Fitting an antibody Fv to Lysinibacillus acyl carrier protein

The binder covers a mostly helical surface of acyl carrier protein from Lysinibacillus. Hydrophobic side chains lie there among polar and acidic ones.

Target sequence: MDIREYVLTSLQEKHEIEKLENLDELNYVEEGYVDSFGLVQFVFDLEEQFNITFSDEEMMSKDFQIVGKLIQLIEDKLSNL

Starting Fv, numbered sequentially along each chain: VH: EVQLQESGPSLVKPSQTLSLTCSVTGDSSRVYLLSWIRKFPGNKLEYMGYINFLGDTSYHPSLKSRISITRDTSKNQHYLQLSSVTTEDTATYYCANFILDYWGEGTLVTVSA VL: DIVLTQSPATLSVTPGDSVSLSCRASQSVSNNLHWYQQKSHESPRLLIKYASTLASGIPSRFSGSGSGTDFTLSINSVETEDFGMYFCQQQHGNQATFGGGTKLEIK

In silico complex, binder last:
Amino acid sequence: MDIREYVLTSLQEKHEIEKLENLDELNYVEEGYVDSFGLVQFVFDLEEQFNITFSDEEMMSKDFQIVGKLIQLIEDKLSNL
Amino acid sequence: EVQLQESGPSLVKPSQTLSLTCSVTGDSSRVYLLSWIRKFPGNKLEYMGYINFLGDTSYHPSLKSRISITRDTSKNQHYLQLSSVTTEDTATYYCANFILDYWGEGTLVTVSA
Amino acid sequence: DIVLTQSPATLSVTPGDSVSLSCRASQSVSNNLHWYQQKSHESPRLLIKYASTLASGIPSRFSGSGSGTDFTLSINSVETEDFGMYFCQQQHGNQATFGGGTKLEIK
Repeated sequence: MDIREYVLTSLQEKHEIEKLENLDELNYVEEGYVDSFGLVQFVFDLEEQFNITFSDEEMMSKDFQIVGKLIQLIEDKLSNL
Repeated sequence: EVQLQESGPSLVKPSQTLSLTCSVTGDSSRVYLLSWIRKFPGNKLEYMGYINFLGDTSYHPSLKSRISITRDTSKNQHYLQLSSVTTEDTATYYCANFILDYWGEGTLVTVSA
Repeated sequence: DIVLTQSPATLSVTPGDSVSLSCRASQSVSNNLHWYQQKSHESPRLLIKYASTLASGIPSRFSGSGSGTDFTLSINSVETEDFGMYFCQQQHGNQATFGGGTKLEIK
């Protein structure tokens, strides 16, 4: 499945994404698309889906919470395999 | 590989606070992500709650007023406190990682007068 | 709350039989459904993750299928070490929940 499609579909399972423009700048944590449990589950879902591993530093970064930057991080990890 | 070990008292009186420690050792970079689960007599499992990599917690709604999960990352220890216990809190208590593929041995806690 | 209903509650079989255990969710959990085995005096052991992916070190006689609300754990040719409790567990919602379990026992 396409990385962008998987990320957005996973976030939409809890909430409808009402603004379709500029989705790459969406902070999915601050906007409430995931809660405390959901954030960790989302990380593990991404790792399983794409067979990648996020470091502690990556997961704790504010950039991790931004859709477009998260997608870029996943793309970068797949390129470095 | 990760090793998890629960410790604490095996007998607690009603109305007291149950306090357990989970000690984490091993080669996992995610030793700070732990869940607490308990198994009641009759083989029913209950997910009690967990703490995430930001230090935020999530608790079972029925326990939310009585439960506290904390950690000390410098000691690789996690703590469960359950206040105002009754005999219905008698269970085997486990710590486990978030995805529940590593579990501690479990510790039986009996709540009895 | 997502409720997981396992059936049957008890399944009595002879070693060598093939069996299927059912788990039904009260609402869709997509593929975020996992299977555990727990033998007497042991901690739960992960068998199947994400509905159908065999966990590391688990014999290939175990398999999982399903998505959404209907899930099945299959054991092809039950061995004597397979007797015990089997639980399904979901993490699709805002918290993990477990099914009530199926006891696999010797006939």

The structures are modelled rather than measured, so every effect on binding is a prediction. Each round is compared with the template, the best design so far, and its replacements are dropped unless stated otherwise. They come in pairs, so explanations are inferences.

1. Problem: What happens with isoleucine in place of heavy-chain Leu54 and asparagine in place of light-chain Gln91? Solution: The variant is predicted to bind worse. Position 54 stays marginal, and Asn91 keeps glutamine's contacts with target Phe37 and Gln41. Heavy-chain Tyr50 leaves target Val40, but the contacts offer no clear explanation.

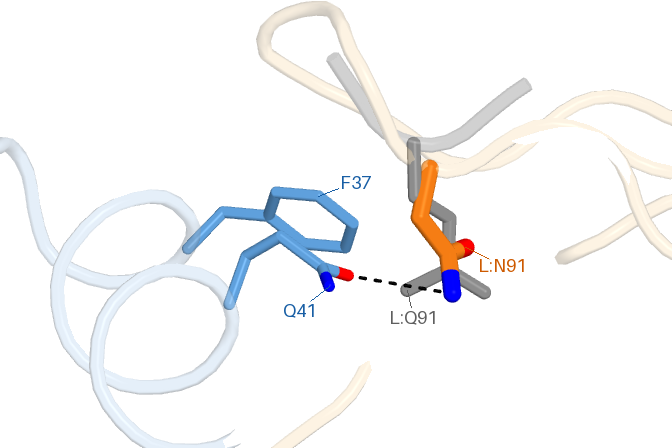
Asparagine in place of light-chain Gln91 near target Phe37 and Gln41, with the old side chain gray, the new orange and target residues blue. In every panel, a dashed line is a polar contact in that particular model; the discussion ignores those that don't recur across predictions.

2. Problem: What about leucine in place of heavy-chain Tyr32 and arginine in place of heavy-chain Phe53? Solution: The pair is predicted to be severely damaging, and no reliable complex emerges. In the template, Tyr32 hydrogen-bonds to target Asp56, while Phe53 covers target Leu39, Val40, Val43, Met59 and Met60. That greasy patch probably suits a charge poorly.

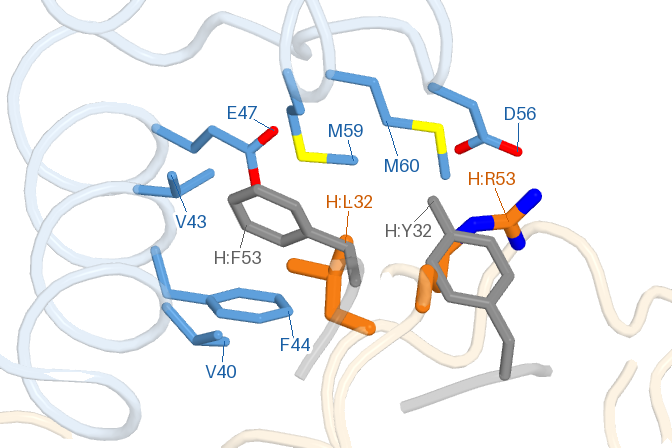
Heavy-chain Leu32 and Arg53, overlaid on the earlier pose, near target Val40, Asp56 and Met60.

3. Problem: Can leucine serve in place of both heavy-chain Phe53 and Phe98? Solution: This is expected to hurt, and the pose is uncertain. Phe98, in CDR-H3, normally lies against target Phe37, Val40, Gln41 and Phe44. Leucine is hydrophobic too, but may lack the breadth of these rings.

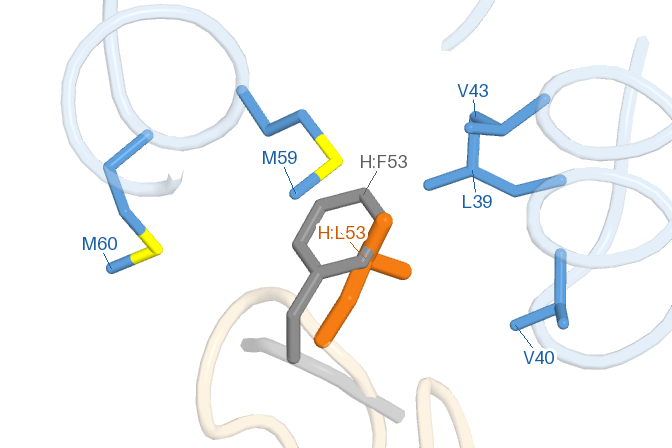
Leucine in place of heavy-chain Phe53, near target Val40, Met59 and Met60.

4. Problem: How does the Fv fare with arginine in place of heavy-chain Tyr32 and leucine in place of heavy-chain Asn52? Solution: It scores far below the template, without a dependable pose. Leucine cannot reproduce Asn52's hydrogen bonding to target Ser36, and arginine may fit poorly where tyrosine meets target Met60.

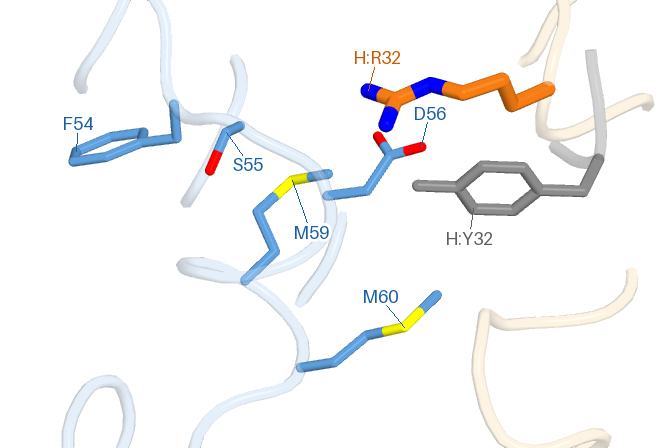
Heavy-chain Arg32, overlaid on the earlier pose, near target Asp56 and Met60.

5. Problem: What follows from alanine in place of heavy-chain Phe53 and glycine in place of light-chain Ala96? Solution: Predicted binding is much worse, and the placement is unresolved. Ala96 only grazes target Phe37, so losing the ring over the target's hydrophobic patch seems the likelier cause.

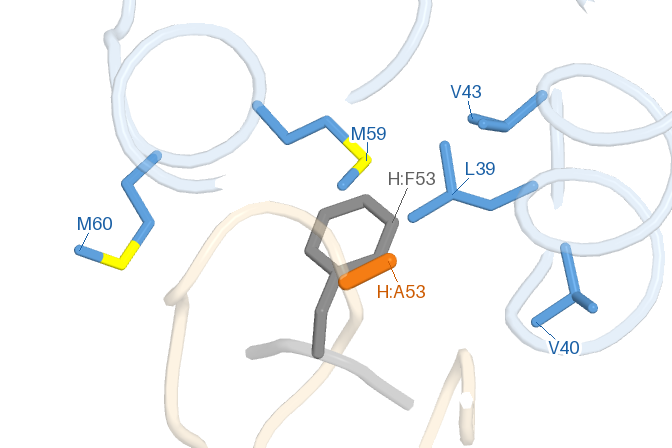
Alanine in place of heavy-chain Phe53, near target Val40, Met59 and Met60.

6. Problem: What about serine in place of heavy-chain Asp56 and asparagine in place of light-chain Tyr50? Solution: The pair is predicted to be neutral. Ser56 stays beside target Ser36, while Asn50 gives up tyrosine's contacts with target Gln41, Asp45 and Glu48. A new backbone hydrogen bond from heavy-chain Thr57 to target Ser36 may partly compensate.

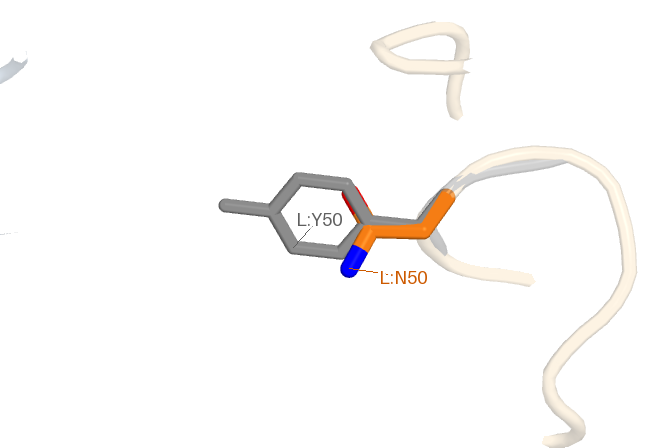
Asparagine in place of light-chain Tyr50, with the old binder overlaid on the new pose and no target residue near enough to draw.

7. Problem: What comes of arginine in place of heavy-chain Tyr50 and leucine in place of heavy-chain Phe53? Solution: The change is predicted to be deleterious, with no trustworthy pose. Tyr50 normally hydrogen-bonds to target Ser36 and rests against target Phe37 and Val40. Removing both CDR-H2 rings plausibly weakens the hydrophobic fit.

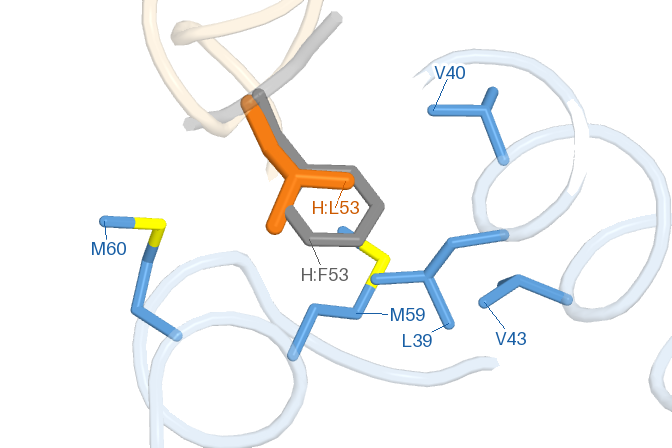
Leucine in place of heavy-chain Phe53, beside target Leu39, Val40 and Met60.

8. Problem: What happens with aspartate in place of heavy-chain Leu54 and leucine in place of heavy-chain Ile99? Solution: The variant is predicted to bind better and becomes the template. Leu99 meets target Phe44 as isoleucine does, and Asp54 has no lasting contact where leucine brushes target Leu39. Light-chain Tyr50 settles against target Asp45, but other packing is lost, so the gain is not readily explained.

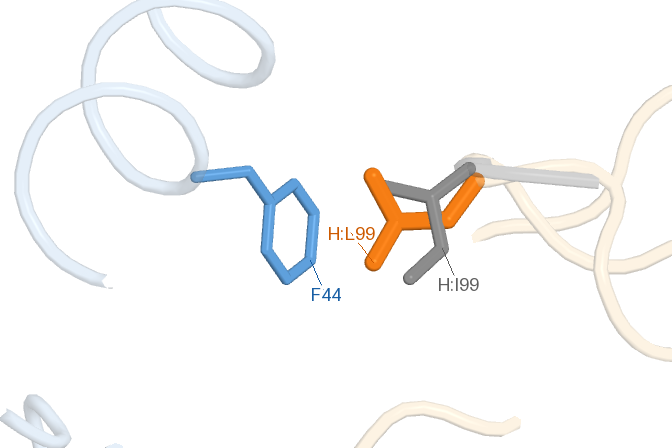
Leucine in place of heavy-chain Ile99, beside target Phe44.

9. Problem: How about methionine in place of heavy-chain Phe98 and leucine in place of light-chain Ala96? Solution: These are expected to hurt badly, and the complex cannot be modelled reliably. Flexible methionine may not fill the ring's space between target Phe37 and Phe44, and leucine may crowd that Phe37.

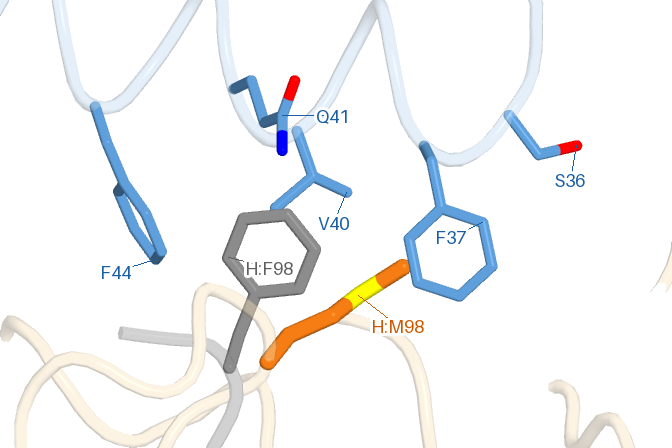
Methionine in place of heavy-chain Phe98, near target Phe37, Val40 and Phe44.

10. Problem: What results from alanine in place of heavy-chain Asn52 and histidine in place of light-chain Asn32? Solution: The pair is predicted to be advantageous and is carried forward. His32 keeps the hydrogen bond to target Asp45 and adds packing there and on target Gln41. Ala52 forfeits a hydrogen bond to target Ser36, while heavy-chain Tyr32 spreads onto target Val40, Phe44 and Met59, partly displacing neighbouring contacts. The new ring packing may outweigh those losses.

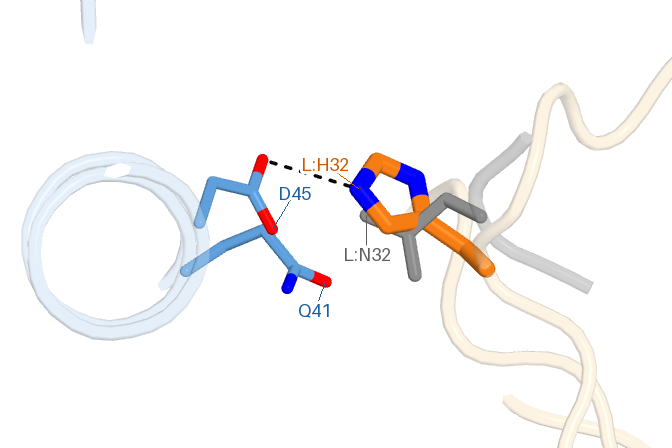
Histidine in place of light-chain Asn32, beside target Gln41 and Asp45.

11. Problem: What about lysine in place of heavy-chain Arg30 and leucine in place of heavy-chain Tyr50? Solution: The design scores far below the template. Leu50 still meets target Phe37, but Lys30 loses arginine's salt bridge with target Glu47 and its hydrogen bond to the backbone of target Phe54. Positive charge alone seems insufficient, perhaps because arginine's forked tip can serve both partners.

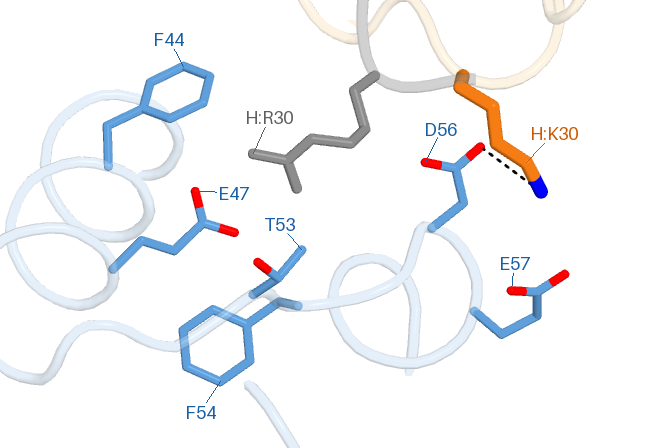
Lysine in place of heavy-chain Arg30, near target Glu47 and Phe54.

12. Problem: What follows from glutamate in place of light-chain Gly93 and lysine in place of light-chain Asn94? Solution: This is predicted to be beneficial, and both replacements join the template. Glu93, like glycine, only skims target Phe37. Lys94 keeps asparagine's packing on that ring and adds a salt bridge with target Asp35, while the light-chain His92 backbone gains a hydrogen bond to target Gln41. Either addition could contribute.

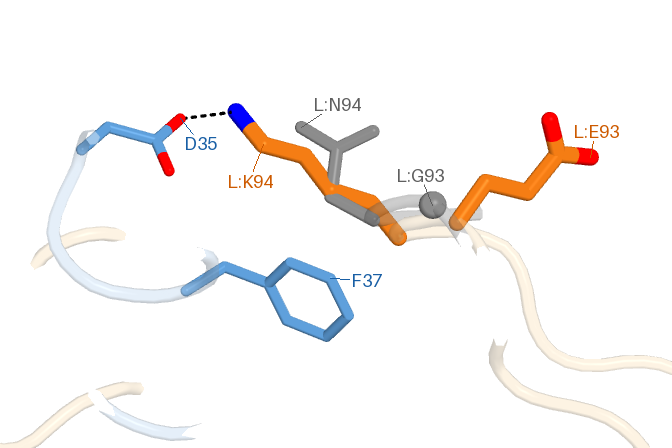
Light-chain Glu93 and Lys94 in place of Gly93 and Asn94, near target Asp35 and Phe37.

13. Problem: How does the Fv fare with serine in place of heavy-chain Asp54 and lysine in place of light-chain Tyr50? Solution: It is predicted to bind far worse. Serine retains the hydrogen bond that Asp54 now makes to target Ser36. Lys50 forms a salt bridge with target Asp45 but loses tyrosine's backbone contacts and packing on target Asp45 and Glu48. Since asparagine is tolerated here in round 6, the long charged side chain may itself fit poorly.

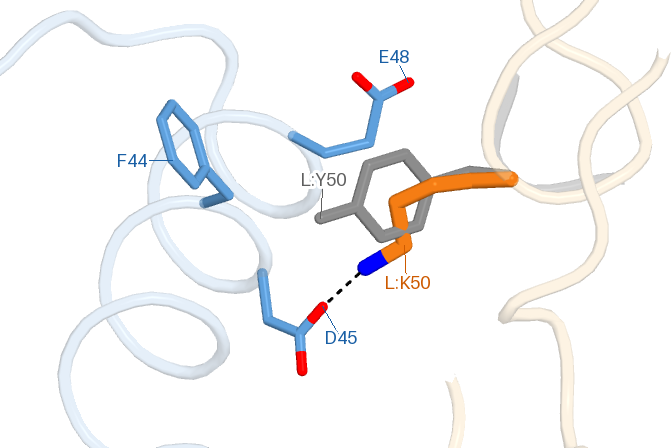
Lysine in place of light-chain Tyr50, near target Phe44, Asp45 and Glu48.

14. Problem: What happens with methionine in place of heavy-chain Tyr50 and tyrosine in place of light-chain Gln91? Solution: The predicted effect is strongly deleterious. Both newcomers still touch target Phe37, and Tyr91 hydrogen-bonds to its backbone. However, heavy-chain Tyr32 leaves target Val40, Phe44 and Met59, suggesting that these local fits disturb packing elsewhere.

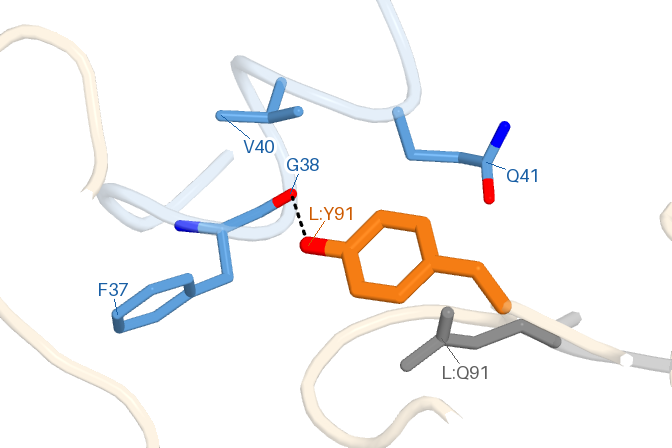
Tyrosine in place of light-chain Gln91, near target Phe37 and Gln41.

15. Problem: What about tyrosine in place of heavy-chain Arg30 and aspartate in place of heavy-chain Phe53? Solution: The variant scores below the template. Neither new residue holds a stable contact, so the salt bridge to target Glu47 and the cover over target Val40, Met59 and Met60 both disappear. Aspartate is probably ill suited to that nonpolar surface.

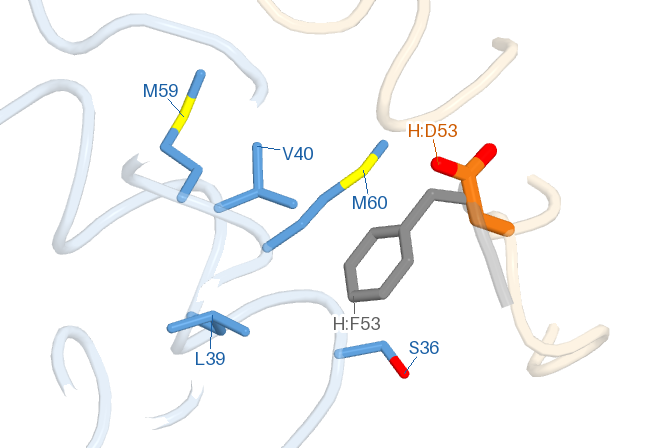
Aspartate in place of heavy-chain Phe53, near target Val40, Met59 and Met60.

16. Problem: What comes of arginine in place of light-chain Tyr50 and isoleucine in place of light-chain Lys94? Solution: The pair is expected to hurt greatly. Arg50 lies along target Phe44, Asp45 and Glu48 and pairs with Asp45, but loses tyrosine's hydrogen bonds to the target backbone. Ile94 keeps target Phe37 and drops the bridge to target Asp35. As in round 13, a salt bridge at position 50 does not appear to be enough.

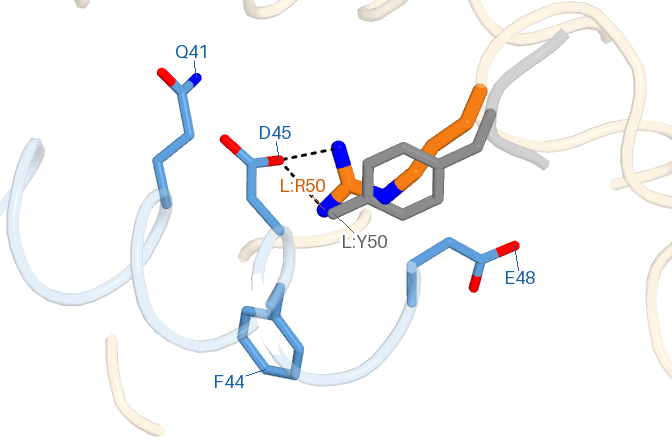
Arginine in place of light-chain Tyr50, near target Phe44, Asp45 and Glu48.

17. Problem: How about tyrosine in place of heavy-chain Phe53 and alanine in place of light-chain Lys94? Solution: These are predicted to be tolerated, with no clear gain. Tyr53 keeps a ring on target Ser36, Val40 and Met60, though it loses Met59. Ala94 still touches target Phe37 but has no bridge to target Asp35, which suggests that bridge is dispensable.

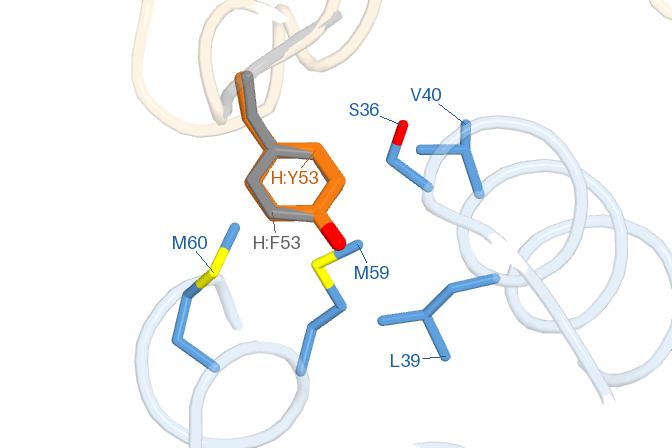
Tyrosine in place of heavy-chain Phe53, near target Ser36, Val40 and Met60.

18. Problem: What results from valine in place of heavy-chain Tyr32 and tyrosine in place of light-chain His32? Solution: Binding is predicted to be worse. Valine keeps target Val40 and Phe44 but falls short of target Asp56, Met59 and Met60. The new light-chain tyrosine preserves histidine's contacts, yet light-chain Tyr50 loses hold of target Asp45, so either replacement may be responsible.

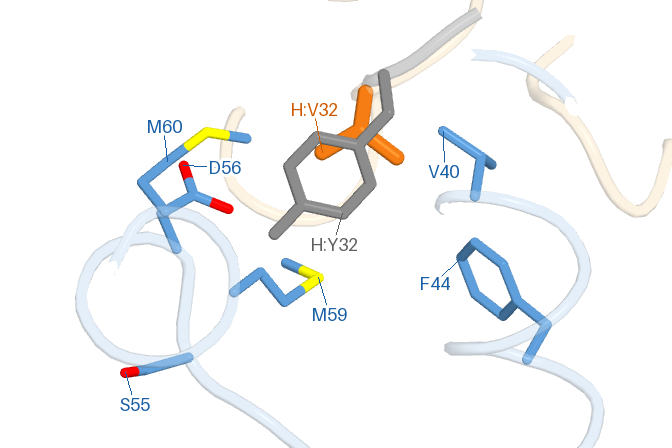
Valine in place of heavy-chain Tyr32, near target Val40, Phe44 and Met60.

The best design is the template from round 12, predicted to bind far better than the start. It carries heavy-chain Ala52, Asp54 and Leu99, and light-chain His32, Glu93 and Lys94.

Final sequence: VH: EVQLQESGPSLVKPSQTLSLTCSVTGDSSRVYLLSWIRKFPGNKLEYMGYIAFDGDTSYHPSLKSRISITRDTSKNQHYLQLSSVTTEDTATYYCANFLLDYWGEGTLVTVSA VL: DIVLTQSPATLSVTPGDSVSLSCRASQSVSNHLHWYQQKSHESPRLLIKYASTLASGIPSRFSGSGSGTDFTLSINSVETEDFGMYFCQQQHEKQATFGGGTKLEIK

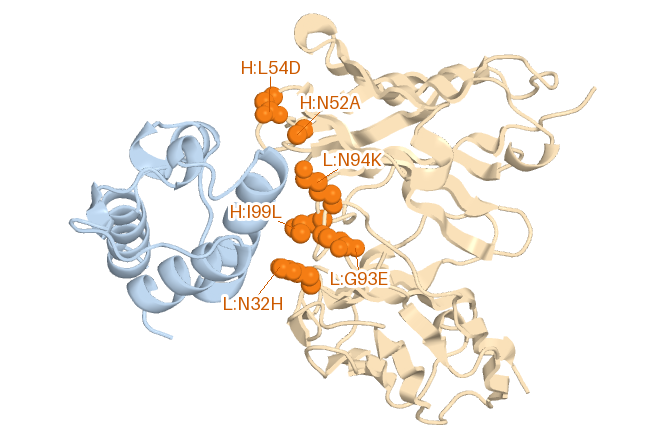
The final complex, with the target pale blue, the binder pale orange and side chains that differ from the start as orange spheres.

The predictions favor aromatic rings at heavy-chain 32, 50, 53 and 98, covering target Phe37, Val40, Phe44, Met59 and Met60, with heavy-chain Leu99 also against Phe44. Every pair that removes one of these rings fares worse, whereas tyrosine at 53 appears acceptable.

Around that core, they favor heavy-chain Arg30 for target Glu47 and the Phe54 backbone, and light-chain His32, Tyr50 and Gln91 for target Gln41, Asp45 and Glu48. Heavy-chain Asp54 can hydrogen-bond to target Ser36, and light-chain Lys94 can pair with target Asp35, though that bridge seems optional. The models argue against small or charged side chains over the hydrophobic patch, and against lysine or arginine at light-chain 50, despite the acidic target residues nearby.